Edits to a minibinder against a Verrucomicrobiales A/B barrel protein

The target is a stress-response A/B barrel domain-containing protein from Verrucomicrobiales.

Target sequence: MKNKYPLAQSLFILVMSFSLAVAHSEESKKATDAKLHQIGLVWLKDAGDEETRQKVIDAVHEFGRAIPEVKSAVVGTSAGQESPYLDTSYDLCFILTFEDEESRQRYNEHPVHQKAAQEVFLPLSEKLQFYLFVSQ

Starting binder sequence: MSEEERIKAALAEAEKELEEIAENAGDEEDKEEAKRLAKLARDLRSNDDGNIHQYQMAYNLAQSFIKKVAKEEQ

All structures and outcomes here are computed rather than measured, and real binding may differ.

Variant 1. With G50S, the binder is expected to bind more tightly than its parent, the best design so far (here, the starting one). The binder's loop residue G50 only grazes target E126, and serine makes no lasting contact, so the contacts do not explain the gain. Serine may restrain a flexible loop. The edit is carried forward.

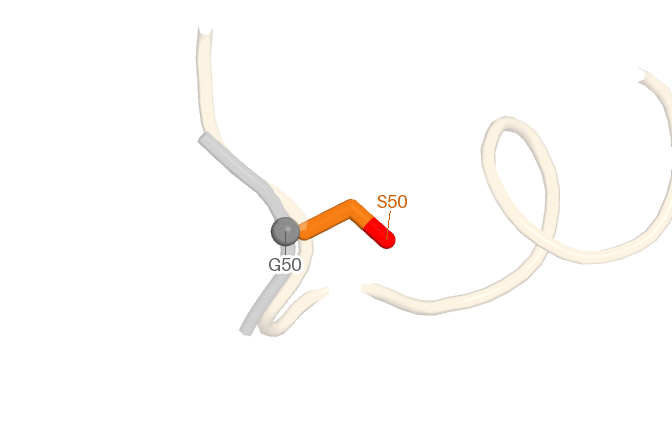
G50S, with the old binder overlaid on the new pose and no target residue near enough to draw; close-ups show old side chains in gray, new ones in orange and target residues in blue. In every panel, a dashed line is a polar contact in that particular model; the text goes by what most predictions agree on, which may be fewer bonds.

Variant 2. With M57F in place, the binder is predicted to underperform the parent by a wide margin. M57, in helix 3, rests against target A117, L122, L128 and F130. Phenylalanine keeps these and adds F121, but the pose shifts. Although new contacts form elsewhere, binder N51 and H53 lose their hydrogen bonds to target L128 and Q129. The rigid ring probably fits this hydrophobic patch less well than flexible methionine, which stays.

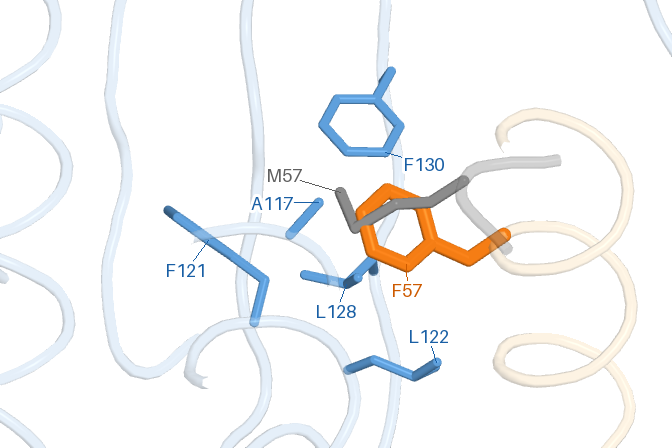
M57F with target A117, F121, L122, L128 and F130.

Variant 3. Introduce R6Y and the prediction is no real shift in binding. Neither arginine nor tyrosine at this helix 1 position holds a contact with the target, which fits the neutral result. The parent is unchanged.

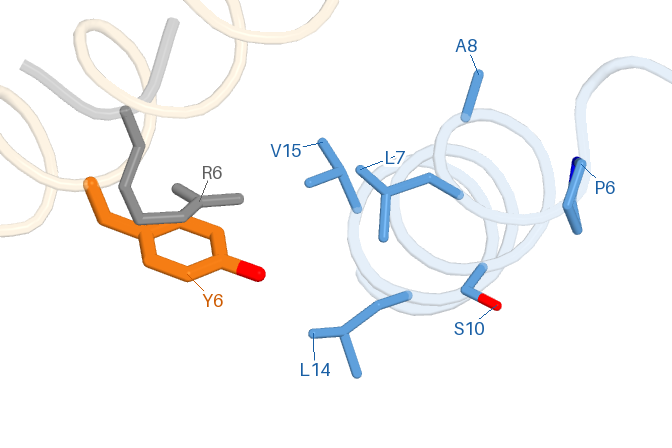
R6Y with target P6, L7, A8, S10, L14 and V15.

Variant 4. The L44V variant is modelled to bind the target much more tightly than the parent. Both leucine and valine at this helix 2 position merely brush target L122. The differences lie elsewhere: binder E33 gains a hydrogen bond to target Q118, and binder Q54 packs against L122. The smaller side chain may let the helices settle better against the target. V44 is carried forward.

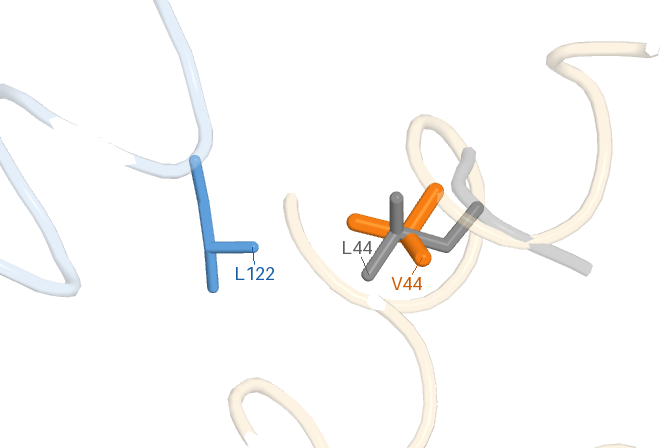
L44V with target L122.

Variant 5. Introducing H53T lowers the binder's predicted affinity. H53, in helix 3, lies along target strand residues L128, Q129 and F130 and hydrogen bonds to Q129. The shorter threonine keeps L128 and F130 but loses Q129 altogether, and the bond from binder E33 to target Q118 also disappears. Either loss could contribute, and the edit is dropped.

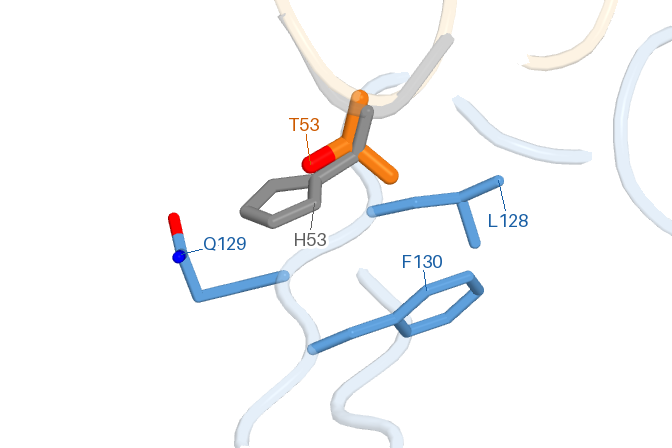
H53T with target L128, Q129 and F130.

Variant 6. With H53V, the binder likely ranks alongside the parent. Valine, like threonine, touches only target L128 and F130, so the Q129 contact appears dispensable. Its nonpolar surface may suit those two residues better than threonine's hydroxyl, and this time the bond from binder E33 survives. With no gain, H53 stays.

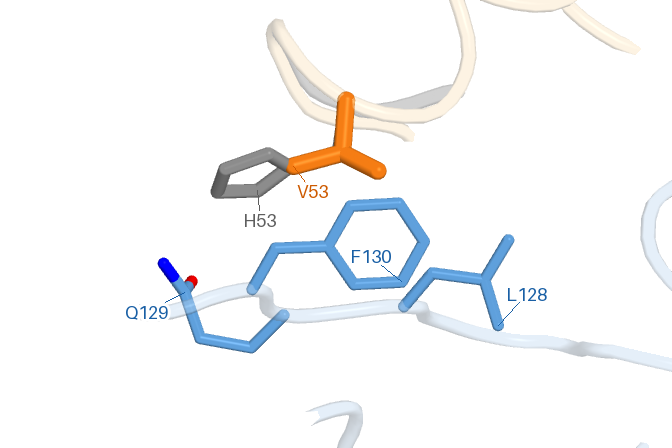
H53V with target L128, Q129 and F130.

Variant 7. With L40M, the binder is expected to bind far less tightly. L40, in helix 2, packs against both target Q118 and L122, whereas methionine keeps only L122. Hydrophobicity alone seems insufficient here, and leucine's branched shape may be what bridges the two. The parent keeps L40.

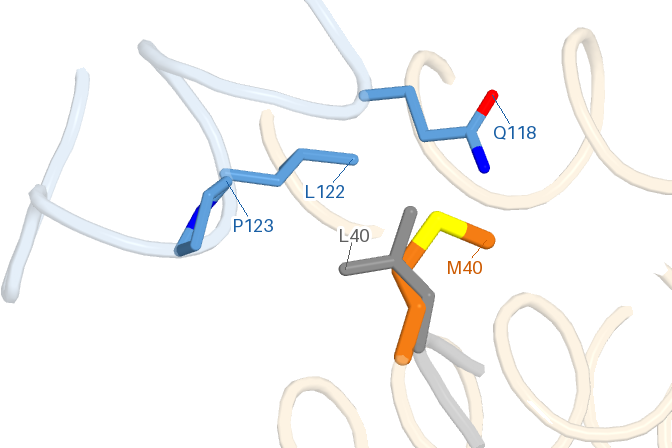
L40M with target Q118, L122 and P123.

Variant 8. With N51Y in place, the binder is predicted to fall well short of the parent. The small amide of loop residue N51 hydrogen bonds to the backbone of target L128, while tyrosine only skims L128 and Q129. Binder Q54 picks up a bond to that backbone, but this apparently cannot make up for losing the loop's anchor. N51 is retained.

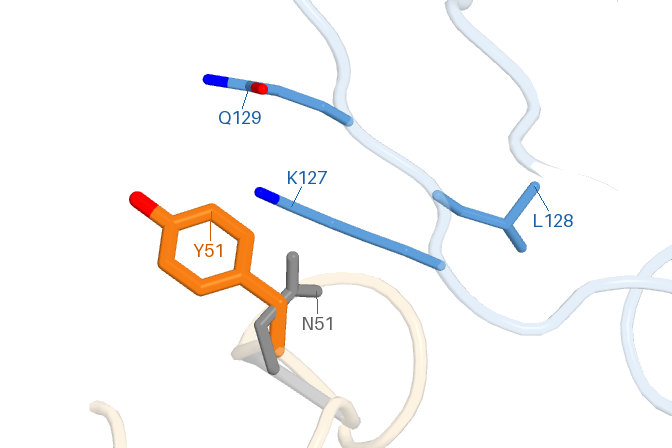
N51Y with target K127, L128 and Q129.

Variant 9. Introduce H53F and computed binding stays about the same. Phenylalanine packs against target Q129 and F130, giving up histidine's L128 contact and its hydrogen bond. As with valine, nonpolar packing seems an adequate substitute for that bond. The parent stands.

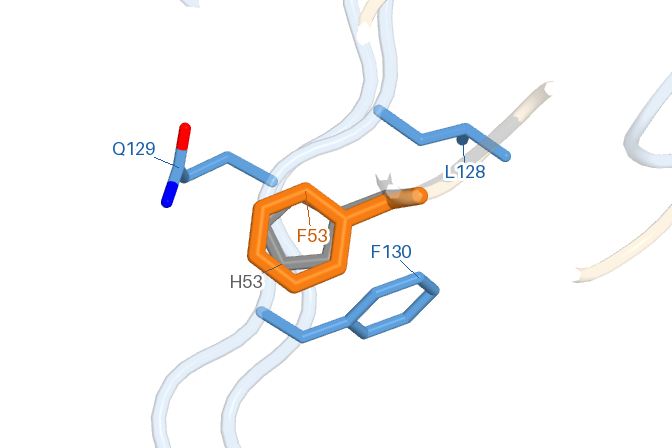
H53F with target L128, Q129 and F130.

Variant 10. The A58I variant is modelled to bind far more weakly than the parent. A58, in helix 3, hardly reaches target L122, and isoleucine packs against it. Binder R36 and L40 gain contacts with target Q118 and P123, but binder E33 loses its bond to Q118, H53 leaves L128 and Q54 leaves L122. The added bulk probably pushes its neighbours out of place. A58 stays.

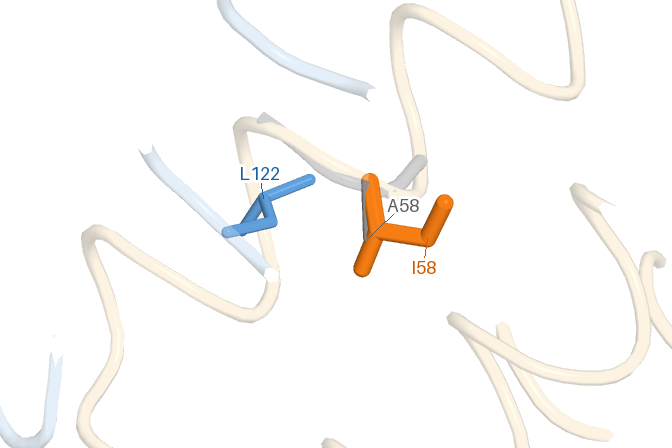
A58I with target L122.

Variant 11. Introducing D49N raises the binder's predicted affinity. In the loop, D49 sits against target E126, putting two negative charges close together. Asparagine keeps the packing, removes the like-charge pairing and hydrogen bonds to E126, which plausibly explains the gain. Binder Q54 also adds a bond to the backbone of target L128. N49 is carried forward.

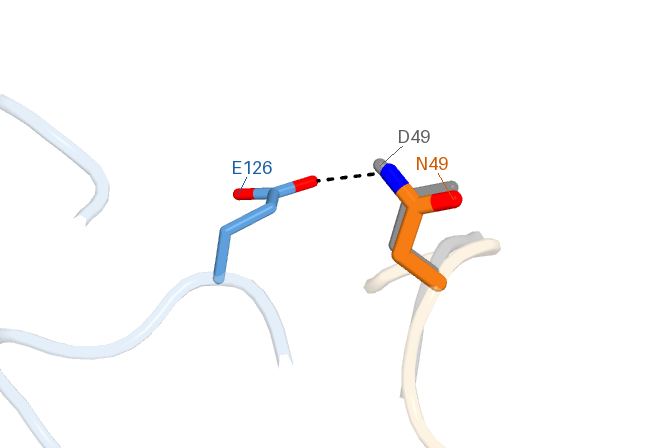
D49N with target E126.

Variant 12. With N47G, the binder likely ranks below the parent. In this parent, loop residue N47 hydrogen bonds to the backbone of target E126. Glycine holds no contact and may also loosen the loop, so either effect could account for the decline. The edit is set aside.

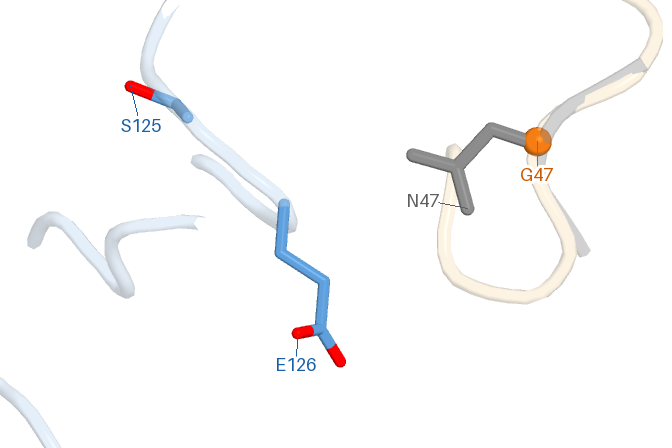
N47G with target S125 and E126.

Variant 13. With K67R, the binder is expected to bind about as tightly as the parent. The edit preserves the positive charge at a helix 3 position where neither side chain engages the target. K67 remains.

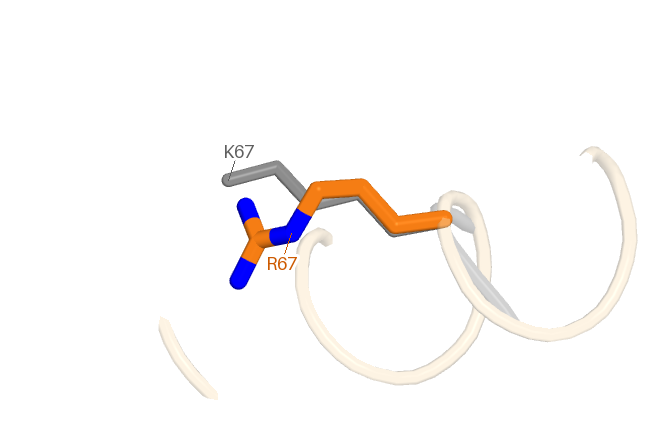
K67R, with no target residue near enough to draw.

Variant 14. With A58L in place, the binder is predicted to do much worse than the parent. Like isoleucine, leucine turns alanine's glancing contact with target L122 into full packing, and binder R36 and L40 again reach target Q118 and P123. This time binder Q54 loses its bond to the target's L128 backbone. Both results suggest there is little room at position 58, and alanine is kept.

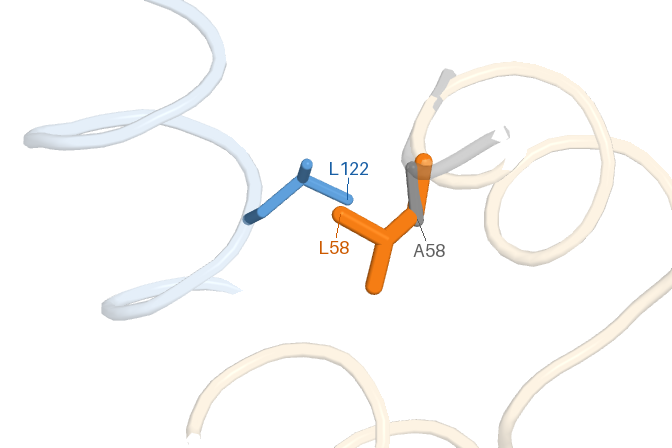
A58L with target L122.

Variant 15. Introduce L61Y and the prediction is a steep decline in binding. L61, in helix 3, packs against target helix residues Q114, A117 and Q118, and tyrosine adds L122. The same R36 and L40 contacts appear as with the larger residues at 58, while binder E33 and L37 lose target Q118 and H53 loses L128. The ring probably crowds the interface into a poorer arrangement. L61 stays.

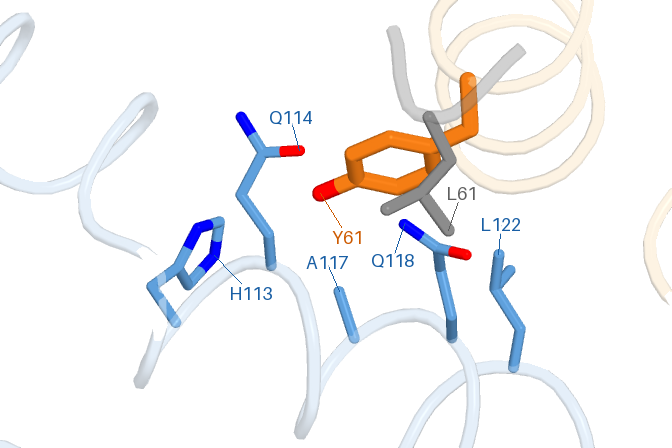
L61Y with target H113, Q114, A117, Q118 and L122.

Variant 16. The L40E variant is modelled to bind much less tightly than the parent. Like methionine, glutamate keeps target L122 but loses leucine's packing against Q118. A charge beside hydrophobic L122 may add a penalty, but the shared loss again points to shape. The edit is dropped.

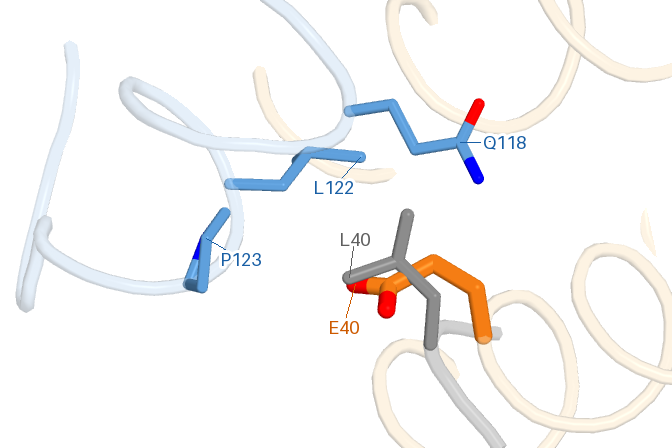
L40E with target Q118, L122 and P123.

The best design overall is variant 11, which carries G50S, L44V and D49N. It is predicted to bind far better than the starting design, and its interface is modelled with confidence.

Final binder sequence: MSEEERIKAALAEAEKELEEIAENAGDEEDKEEAKRLAKLARDVRSNDNSNIHQYQMAYNLAQSFIKKVAKEEQ

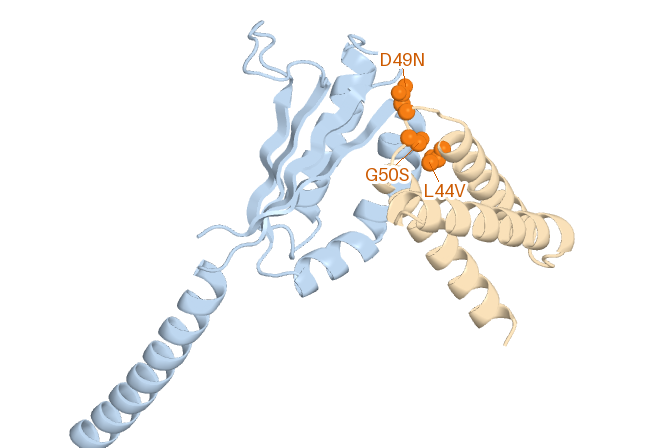
The whole final complex, with the target in pale blue, the binder in pale orange and the side chains that differ from the start as orange spheres.

The predictions favor a closely fitted nonpolar surface over target A117, Q118, L122, L128 and F130. On the binder, that means leucine at 40 and 61, flexible methionine at 57, and small side chains beside L122, with valine at 44 and alanine at 58. Binder L37 also packs on Q118, while E33 and S64 hydrogen bond to target Q118 and Q114, though none of these three was edited.

Along target E126 to L128, the predictions favor neutral amides that can hydrogen bond: binder N47, N49 and N51, joined by the unedited Q54. Serine is preferred to glycine at 50 despite making no steady contact. Position 53 accepts histidine, valine or phenylalanine but does less well with threonine, and the edits at 6 and 67 make little difference.

The predictions argue against a negative charge facing target E126, tyrosine at binder position 51, unbranched replacements for L40, and extra bulk at 57, 58 or 61. At those last three positions, every larger side chain tried adds contact with the target yet sharply weakens predicted binding.